# Reshaping a helical minibinder against a bacterial OmpA-like domain-containing protein

The starting design was a 64-residue minibinder that laid its second and third helices against a bacterial OmpA-like domain-containing protein. All structures and changes in binding described here came from a computational model that assessed predicted interfaces, and none was measured.

Target sequence: MDRRVEILVEERSMEEFLKGFLPRILPDGFSLGFNCFIHAHEGKQHLMKMLPNRLRAYQYYPLEVFLIVIHDQDSADCLEVKARIQKIISENAPRLPHLIRIACRELENWYIGDLAAVEQLYPASKSAKLSKKAKFRNPDLLTGSDELKMMTKEFSKISCARKIASIIQIDGNKSVSFGHFVSGIRRILGR

Starting binder: MPKTYEEYLKEVEKEAEKGSLSAQIKAGILDMNPDEELPDEELIRKYSKEADEVIEEAERRERR

Computed backbone of the complex, before any changes:
């Protein structure tokens, strides 16, 4: 079966991260630019607003489309964010196969789930040894961008996304939401 | 003088608000923050080509 994967993300930094990361976990038969496409937006409001028209378009693609929506939690309730996206999908494309994943609290939380990778990218941060501190045992409770700014002045969202994507460890990341993202992708596309 | 991607999208969105299925499909495909590595003219052409293929399929199904 010919398959097209459409990956909708809130902003450019997630797109840059996925460009570097997804090739490391996509199963045979899926590749970026061939049958997997990432689309960045101008934030959560933009993504939610455009979604109905995008869903209508997917009904007419000549291939079966599988939709992946990746959305930051920020300060909201994960279940409420997921339910809102699910409602829009159900109203506009009720039969569309899809996956919704929430990054808790934001993309940068996935990075601080691997402080050794952070130190490899930013040696002056000396962040690898912070992995033993209690607060970093559950990085999904932190604000990842704030933590990175405290660790190094070199941090920038786009540059970090591009560089860490190729080195962040796939297994053993302390962010539960990163683990859910990886396992969700492998389960849905591994067939 | 050449239209930006954003200016072009706004034109398509106005047509989509009028209820045209073709314009709604095109707006849905174009309404994102595209890869900045290409000039706007190339981005418009690239995603309009994708949209036209989808619209053609929609029109084919409606003729049935």
């Amino acid at each position: 079966m010919d398959r097209r994967v459409e990956i909708l993300v809130e902003e450019r930094s997630m797109e840059e991260f996925l460009k570097g990361f997804l090739p490391r976990i996509l199963p045979d038969g899926f590749s970026l630019g061939f049958n997997c496409f990432i689309h960045a937006h101008e934030g959560k409001q933009h993504l939610m607003k455009m979604l109905p028209n995008r869903l209508r378009a997917y009904q007419y693609y000549p291939l079966e489309v599988f939709l992946i929506v990746i959305h930051d939690q920020d300060s909201a309730d994960c279940l409420e964010v997921k339910a809102r996206i699910q409602k829009i999908i159900s109203e506009n494309a009720p039969r569309l196969p899809h996956l919704i994943r929430i990054a808790c609290r934001e993309l940068e939380n996935w990075y601080i789930g691997d402080l050794a990778a952070v130190e490899q990218l930013y040696p002056a941060s000396k962040s690898a040894k912070l992995s033993k501190k209690a607060k970093f045992r559950n990085p999904d409770l932190l604000t990842g961008s704030d933590e990175l700014k405290m660790m190094t002045k070199e941090f920038s969202k786009i540059s970090c996304a591009r560089k860490i994507a190729s080195i962040i460890q796939i297994d053993g990341n302390k962010s539960v939401s990163f683990g859910h993202f990886v396992s969700g992708i492998r389960r849905i596309l591994g067939r | 003088m050449p239209k930006t991607y954003e200016e072009y999208l706004k034109e398509v969105e106005k047509e989509a608000e009028k209820g045209s299925l073709s314009a709604q499909i095109k707006a849905g495909i174009l309404d994102m923050n595209p890869d900045e590595e290409l000039p706007d003219e190339e981005l418009i052409r690239k995603y309009s080509k994708e949209a036209d293929e989808v619209i053609e399929e929609a029109e084919r199904r409606e003729r049935r």

Binder residues L21, I25, I29, V54 and A58 covered a patch formed by target A57, Y60 and Y61, flanked by polar contacts from binder E50 and R61. The end of helix 2 and the following loop reached target R12, K19 and H39 to E42. Below, target residues are always identified as such, and all others belong to the binder. Each variant was built on the baseline, the best design at that point.

## 1. D31S, N33R and V54I

In helix 2, D31 had hydrogen-bonded to target H46, and N33 to target R12 and A40; V54 in helix 3 lay against target Y60 and Y61. Engineered into the baseline, the changes loosened predicted binding. I54 kept both tyrosine contacts, but S31 lost its hydrogen bond and R33 found no lasting partner, so the polar losses were the likelier cause.

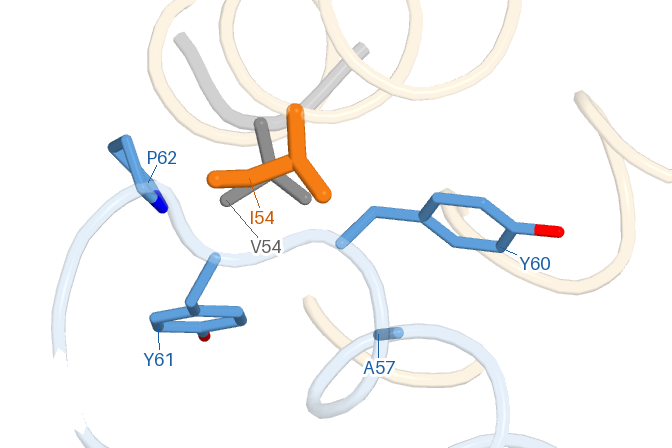
V54I beside target Y60 and Y61, with the old side chain gray, the new one orange and target residues blue. In every panel, a dashed line is a polar contact in that particular model; some don't hold up in repeat predictions, and the text doesn't count them.

## 2. E50A, E57A and A58E

Along helix 3, E50 had formed a salt bridge with target R4 and a hydrogen bond with target Y61, while E57 grazed target Y60 and A58 rested on it. The variant seemed, in the model, to bind far less strongly than the baseline. No reliable pose emerged. Removing an ion pair and pressing a carboxylate against an aromatic ring could both have contributed.

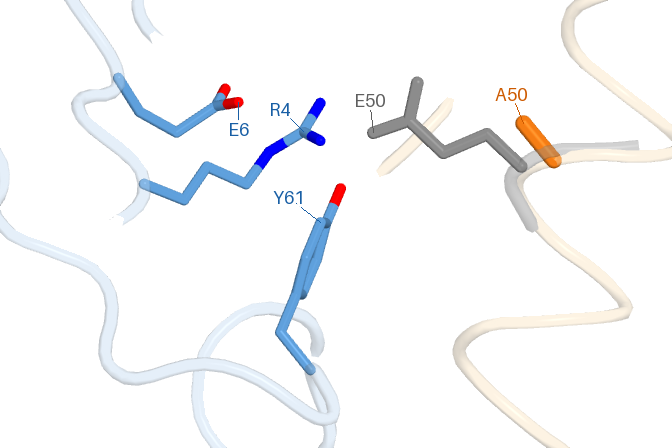
E50A, overlaid on the earlier pose, with target R4, E6 and Y61.

## 3. A58V and R61P

Both helix 3 residues had touched target Y60, and R61 also hydrogen-bonded to the backbone of target Q59. With these changes, the binder's predicted hold loosened greatly. Its placement became uncertain. Proline cannot replace the arginine's hydrogen bond and tends to disrupt helices, while valine may have crowded the tyrosine.

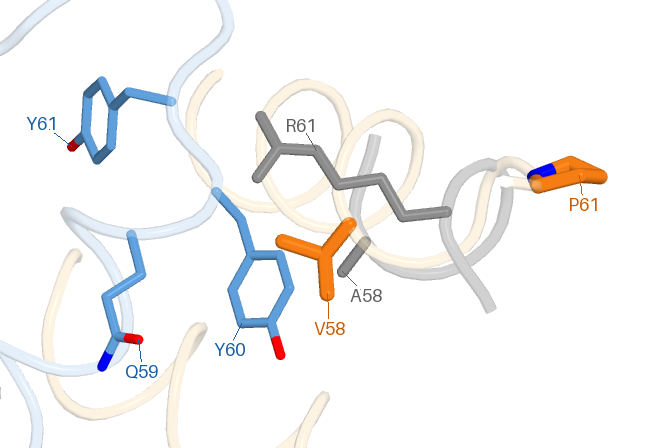
R61P and A58V, overlaid on the earlier pose, with target Q59, Y60 and Y61.

## 4. L21M and M32K

Near opposite ends of helix 2, L21 had contacted target Y60 and M32 target H39. Introduced into the baseline, the pair sharply weakened computed binding. The model settled on no dependable arrangement, possibly because lysine brought a charge into a site suited to nonpolar packing.

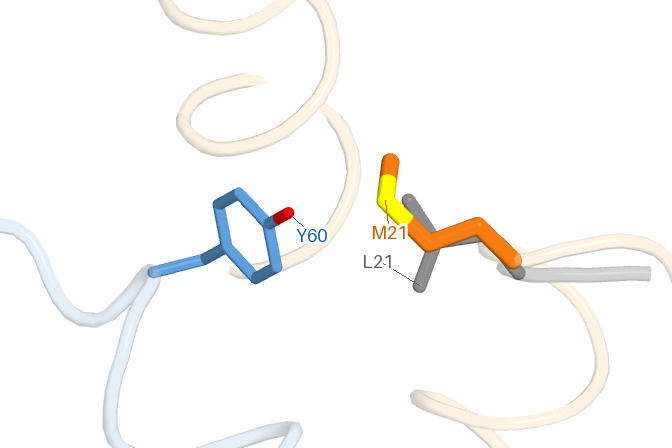
L21M, overlaid on the earlier pose, with target Y60.

## 5. A27S, M32L and R61P

A27 in helix 2 had brushed target N53, M32 met target H39, and R61 engaged target Q59 and Y60. This variant was predicted to bind less strongly than the baseline. L32 preserved its contact and S27 remained peripheral, but P61 disengaged, a plausible source of the loss. Since a pose survived this proline, A58V may have added to the damage in variant 3.

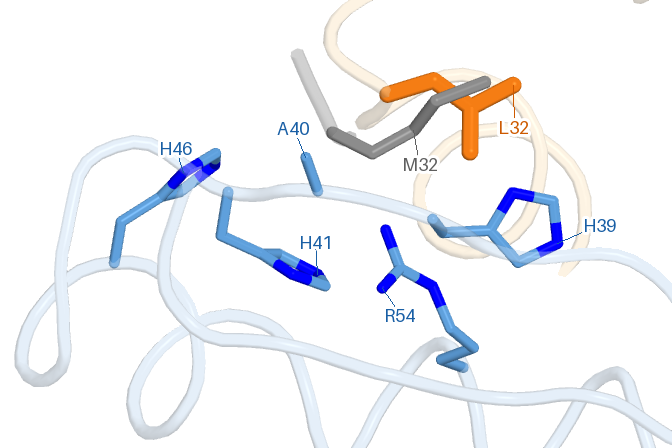
M32L among target H39, H41, H46 and R54.

## 6. E50W, V54I and A58Y

These positions, on one face of helix 3, had together contacted target R4, Y60 and Y61. With the three changes, the modelled hold became much looser. The binder could not be placed with confidence, which suggested that this closely fitted face lacked room for so much added bulk.

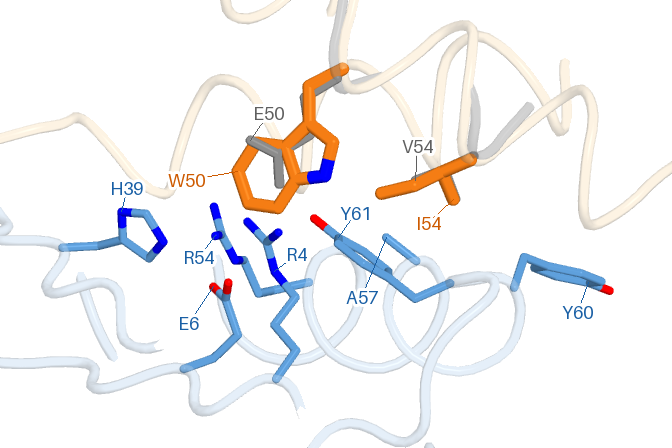
E50W and V54I, overlaid on the earlier pose, with target R4, Y60 and Y61.

## 7. I25Q and M32H

In helix 2, I25 had nestled against target A57 and Y60, and M32 against target H39. Built into the baseline, the changes greatly reduced predicted binding. No trustworthy pose remained, perhaps because polar groups are costly to bury where hydrophobic side chains once sat.

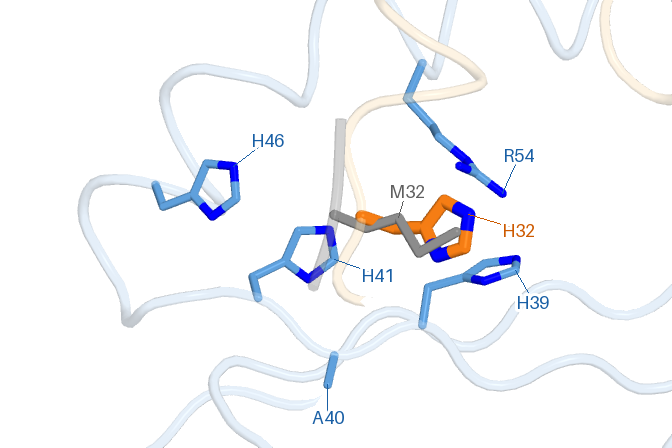
M32H, overlaid on the earlier pose, with target H39, H41 and H46.

## 8. I29V, N33H and D35E

I29 in helix 2 had contacted target R54, A57 and Y61, N33 bonded to target R12 and A40, and loop residue D35 paired with target K19. The variant appeared to bind less strongly than the baseline in the model. V29 retained only target Y61, and H33 only a bond to target A40. E35 kept the salt bridge but approached target E15, so sparser contacts and charge repulsion were both plausible causes.

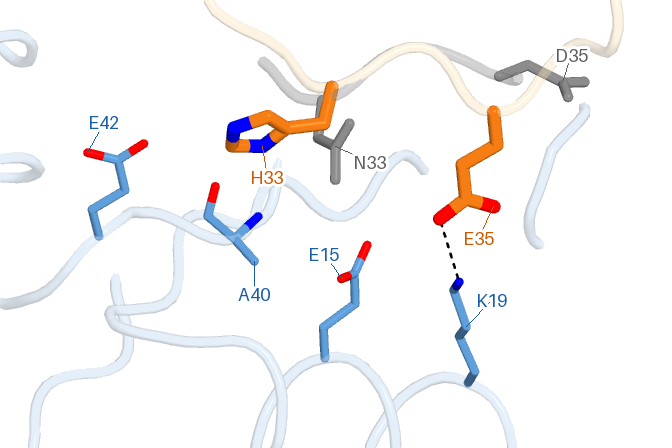
N33H and D35E near target E15, K19 and A40, with the old binder overlaid on the new pose.

## 9. E36K and E50N

Loop residue E36 had formed a salt bridge with target R12, as E50 had with target R4. With these changes, the predicted hold loosened. Neither new residue made a persistent contact and the binder shifted, probably because the target arginines had lost their acidic partners.

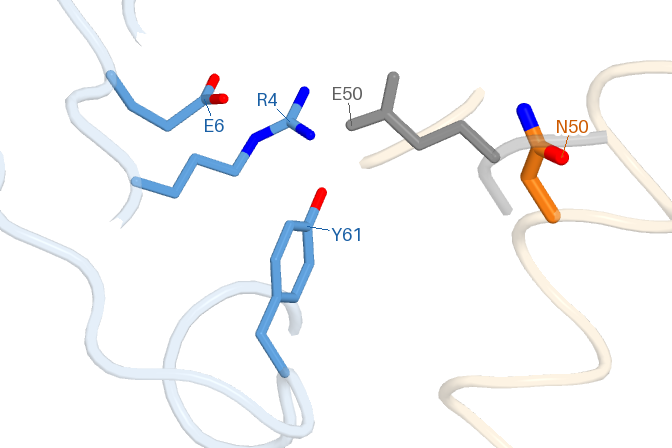
E50N beside target R4, E6 and Y61.

## 10. D31N, E50N and R61A

D31 had contacted target H46 and M50, E50 target R4 and Y61, and R61 target Q59 and Y60. Placed in the baseline, the changes severely weakened computed binding. The binder adopted a different pose, in which the N31 backbone bonded to target R4 while N50 and A61 contributed little. Removing several polar anchors together may have cost it its orientation.

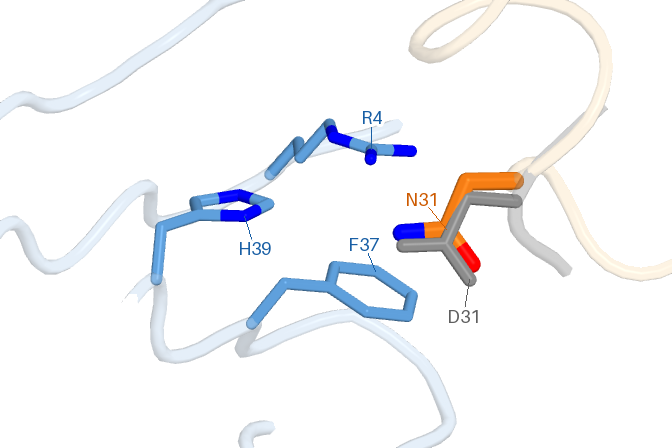
D31N near target R4, F37 and H39, with the old binder overlaid on the new pose.

## 11. Q24S, N33H and D35N

Q24 in helix 2 had only skimmed target N53 and R56, whereas N33 bonded to target R12 and A40, and D35 to target K19. The variant was predicted to bind more strongly than the baseline, and it replaced the starting design in that role.

In a shifted pose, S24 hydrogen-bonded to target N53 and R56, and E17 in helix 1 formed a salt bridge with target K49. H33 and N35 gave up the old contacts. The short serine may have let helix 2 settle against the target helix, although its effect was not isolated.

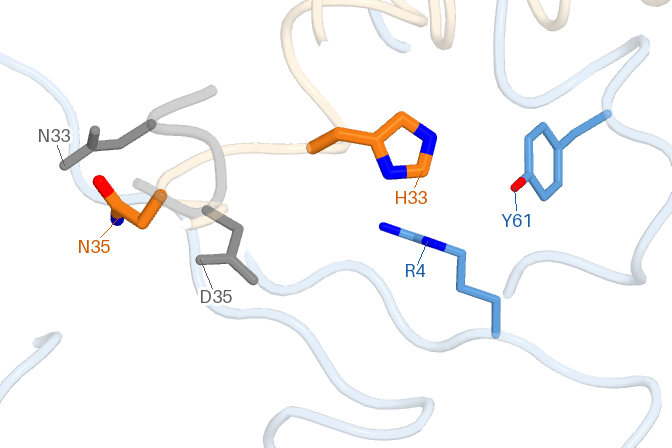
N33H and D35N with target R4 and Y61, the old binder overlaid on the new pose.

## 12. H33N and N35E

H33 now lay at the fringe of target R4 and Y61, and N35 had no regular partner. With the two changes, the modelled hold slackened. Restoring asparagine did not restore its former hydrogen bonds, and E35 sat near target E15, again suggesting repulsion.

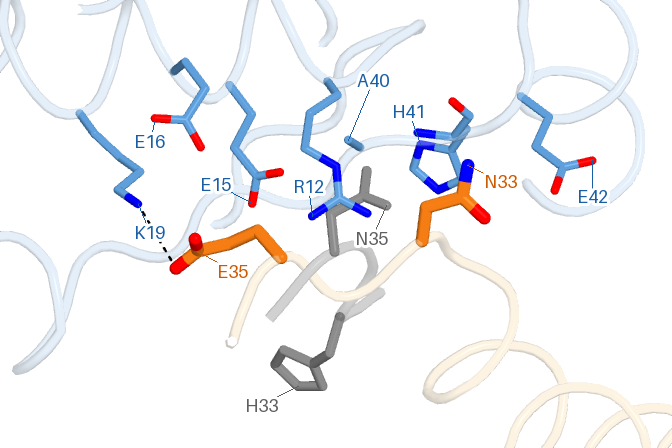
H33N and N35E with target R12, E15 and K19, the old binder overlaid on the new pose.

## 13. L21Y and E62L

In the baseline, L21 had leaned on target R56, and E62, late in helix 3, hydrogen-bonded to target Y60. Engineered into that design, the changes tightened predicted binding, and both were carried forward. Y21 lay against target R56 and Y60 and hydrogen-bonded to target Q59, while L62 made only slight contact. The tyrosine, offering both a broad ring and a hydroxyl, was the likelier contributor.

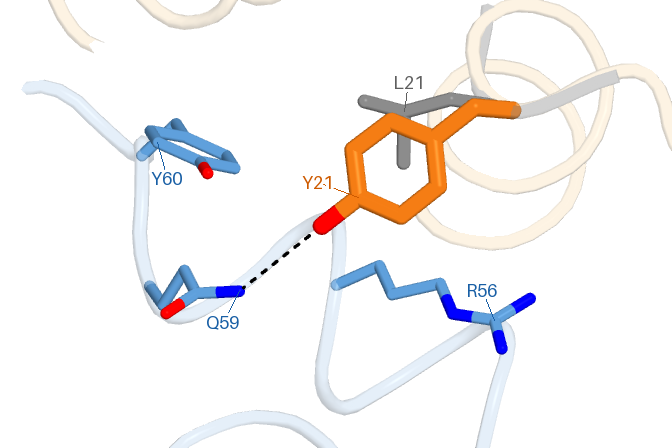
L21Y beside target R56, Q59 and Y60.

## 14. I29V, P34K and L43K

I29 had rested on target A57 and Y61, loop residue P34 grazed target H39, and L43 in helix 3 had no stable contact. The variant seemed, by prediction, to bind more strongly and became the baseline. V29 scarcely reached target A57 and neither lysine engaged the target, though V54 gained contact with target Y61. The contacts did not clearly explain the gain.

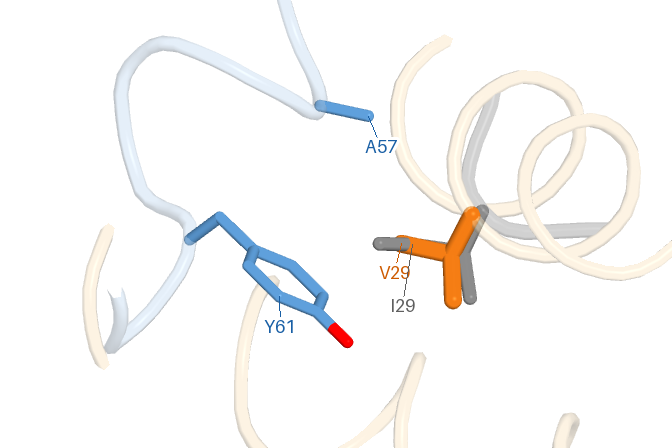
I29V beside target A57 and Y61.

## 15. H33F and E50W

H33 had lightly touched target R4 and Y61, while E50 lay against that tyrosine and hydrogen-bonded to it. With these changes, the computed hold loosened. F33 packed against both target residues, but W50 hardly met the tyrosine and V54 lost it. The new aromatic contact apparently could not offset the losses along helix 3.

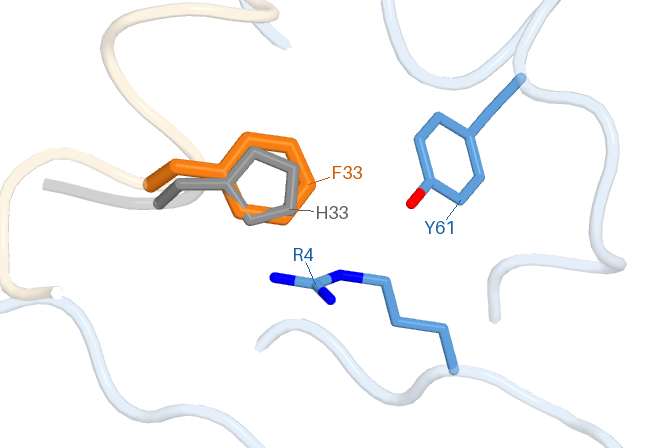
H33F beside target R4 and Y61.

## 16. E13K and A58E

E13 in helix 1 had made glancing contact with target M50, and A58 sat against target Y60. Added to the baseline, the changes weakened predicted binding drastically. No well-defined pose was found. As in variant 2, glutamate was probably too large and polar for position 58, although the charge reversal at position 13 may also have mattered.

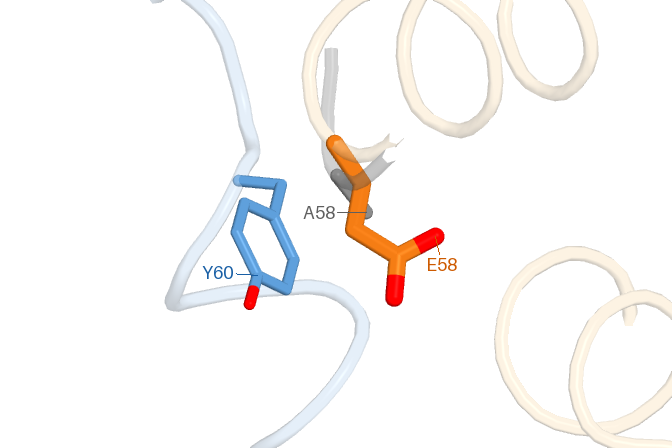
A58E beside target Y60.

## 17. S24G and E57P

S24 had hydrogen-bonded to target N53 and R56, whereas E57 only just reached target Y60. The variant was expected to bind less strongly than the baseline. G24 lost both bonds, P57 made no lasting contact, and R61 lost its bond to target Q59. The missing hydroxyl and a proline distorting helix 3 were both credible causes.

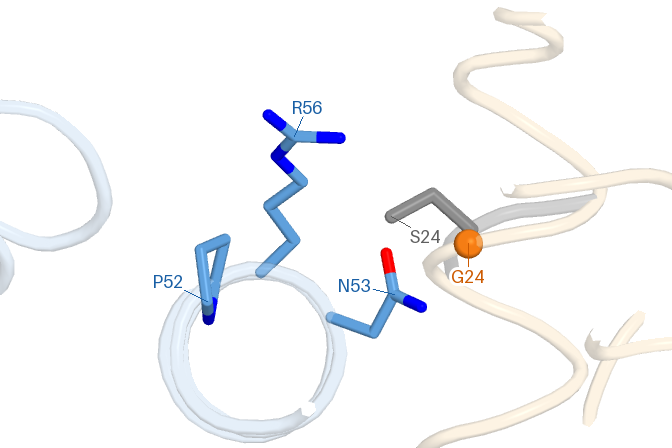
S24G beside target P52, N53 and R56.

## The final design and what the target favored

The best design was variant 14, which carried L21Y, Q24S, I29V, N33H, P34K, D35N, L43K and E62L. Its interface was modelled with confidence, and its predicted binding was far stronger than that of the starting design.

Final binder: MPKTYEEYLKEVEKEAEKGSYSASIKAGVLDMHKNEELPDEEKIRKYSKEADEVIEEAERRLRR

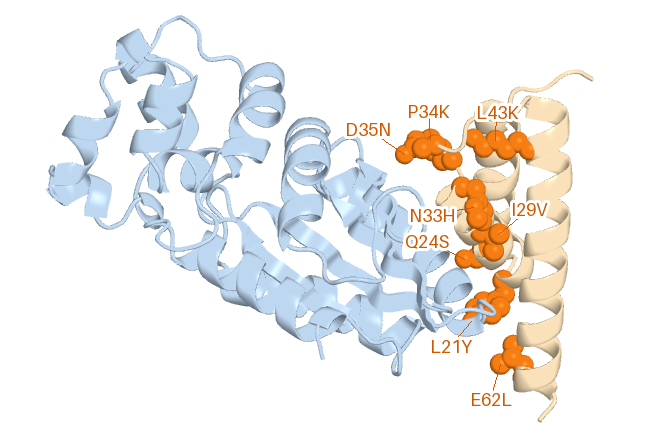
The final complex, with the target pale blue, the binder pale orange and side chains that differ from the start as orange spheres.

Because changes always came in groups, preferences at single positions remained inferences. Along the target helix, the predictions favored a small hydrogen-bonding residue at binder position 24, facing target N53 and R56, with aromatic Y21 and hydrophobic I25 against the same arginine. Acidic E17 and D31 complemented target K49 and R54, and the flexible, nonpolar M32 fitted among target R4, E6, Y58 and Y61.

Around target Y60 and Y61, the predictions favored the original face of helix 3: glutamate at 50 for hydrogen bonding, compact valine and alanine at 54 and 58, and arginine at 61 to reach the target backbone. The initial contacts of positions 33 and 35 were dispensable once the pose shifted. The predictions disfavored variants with anything larger than alanine at 58, a replacement for E50, proline in helix 3, polar residues at 25 and 32, or glutamate at 35 near target E15.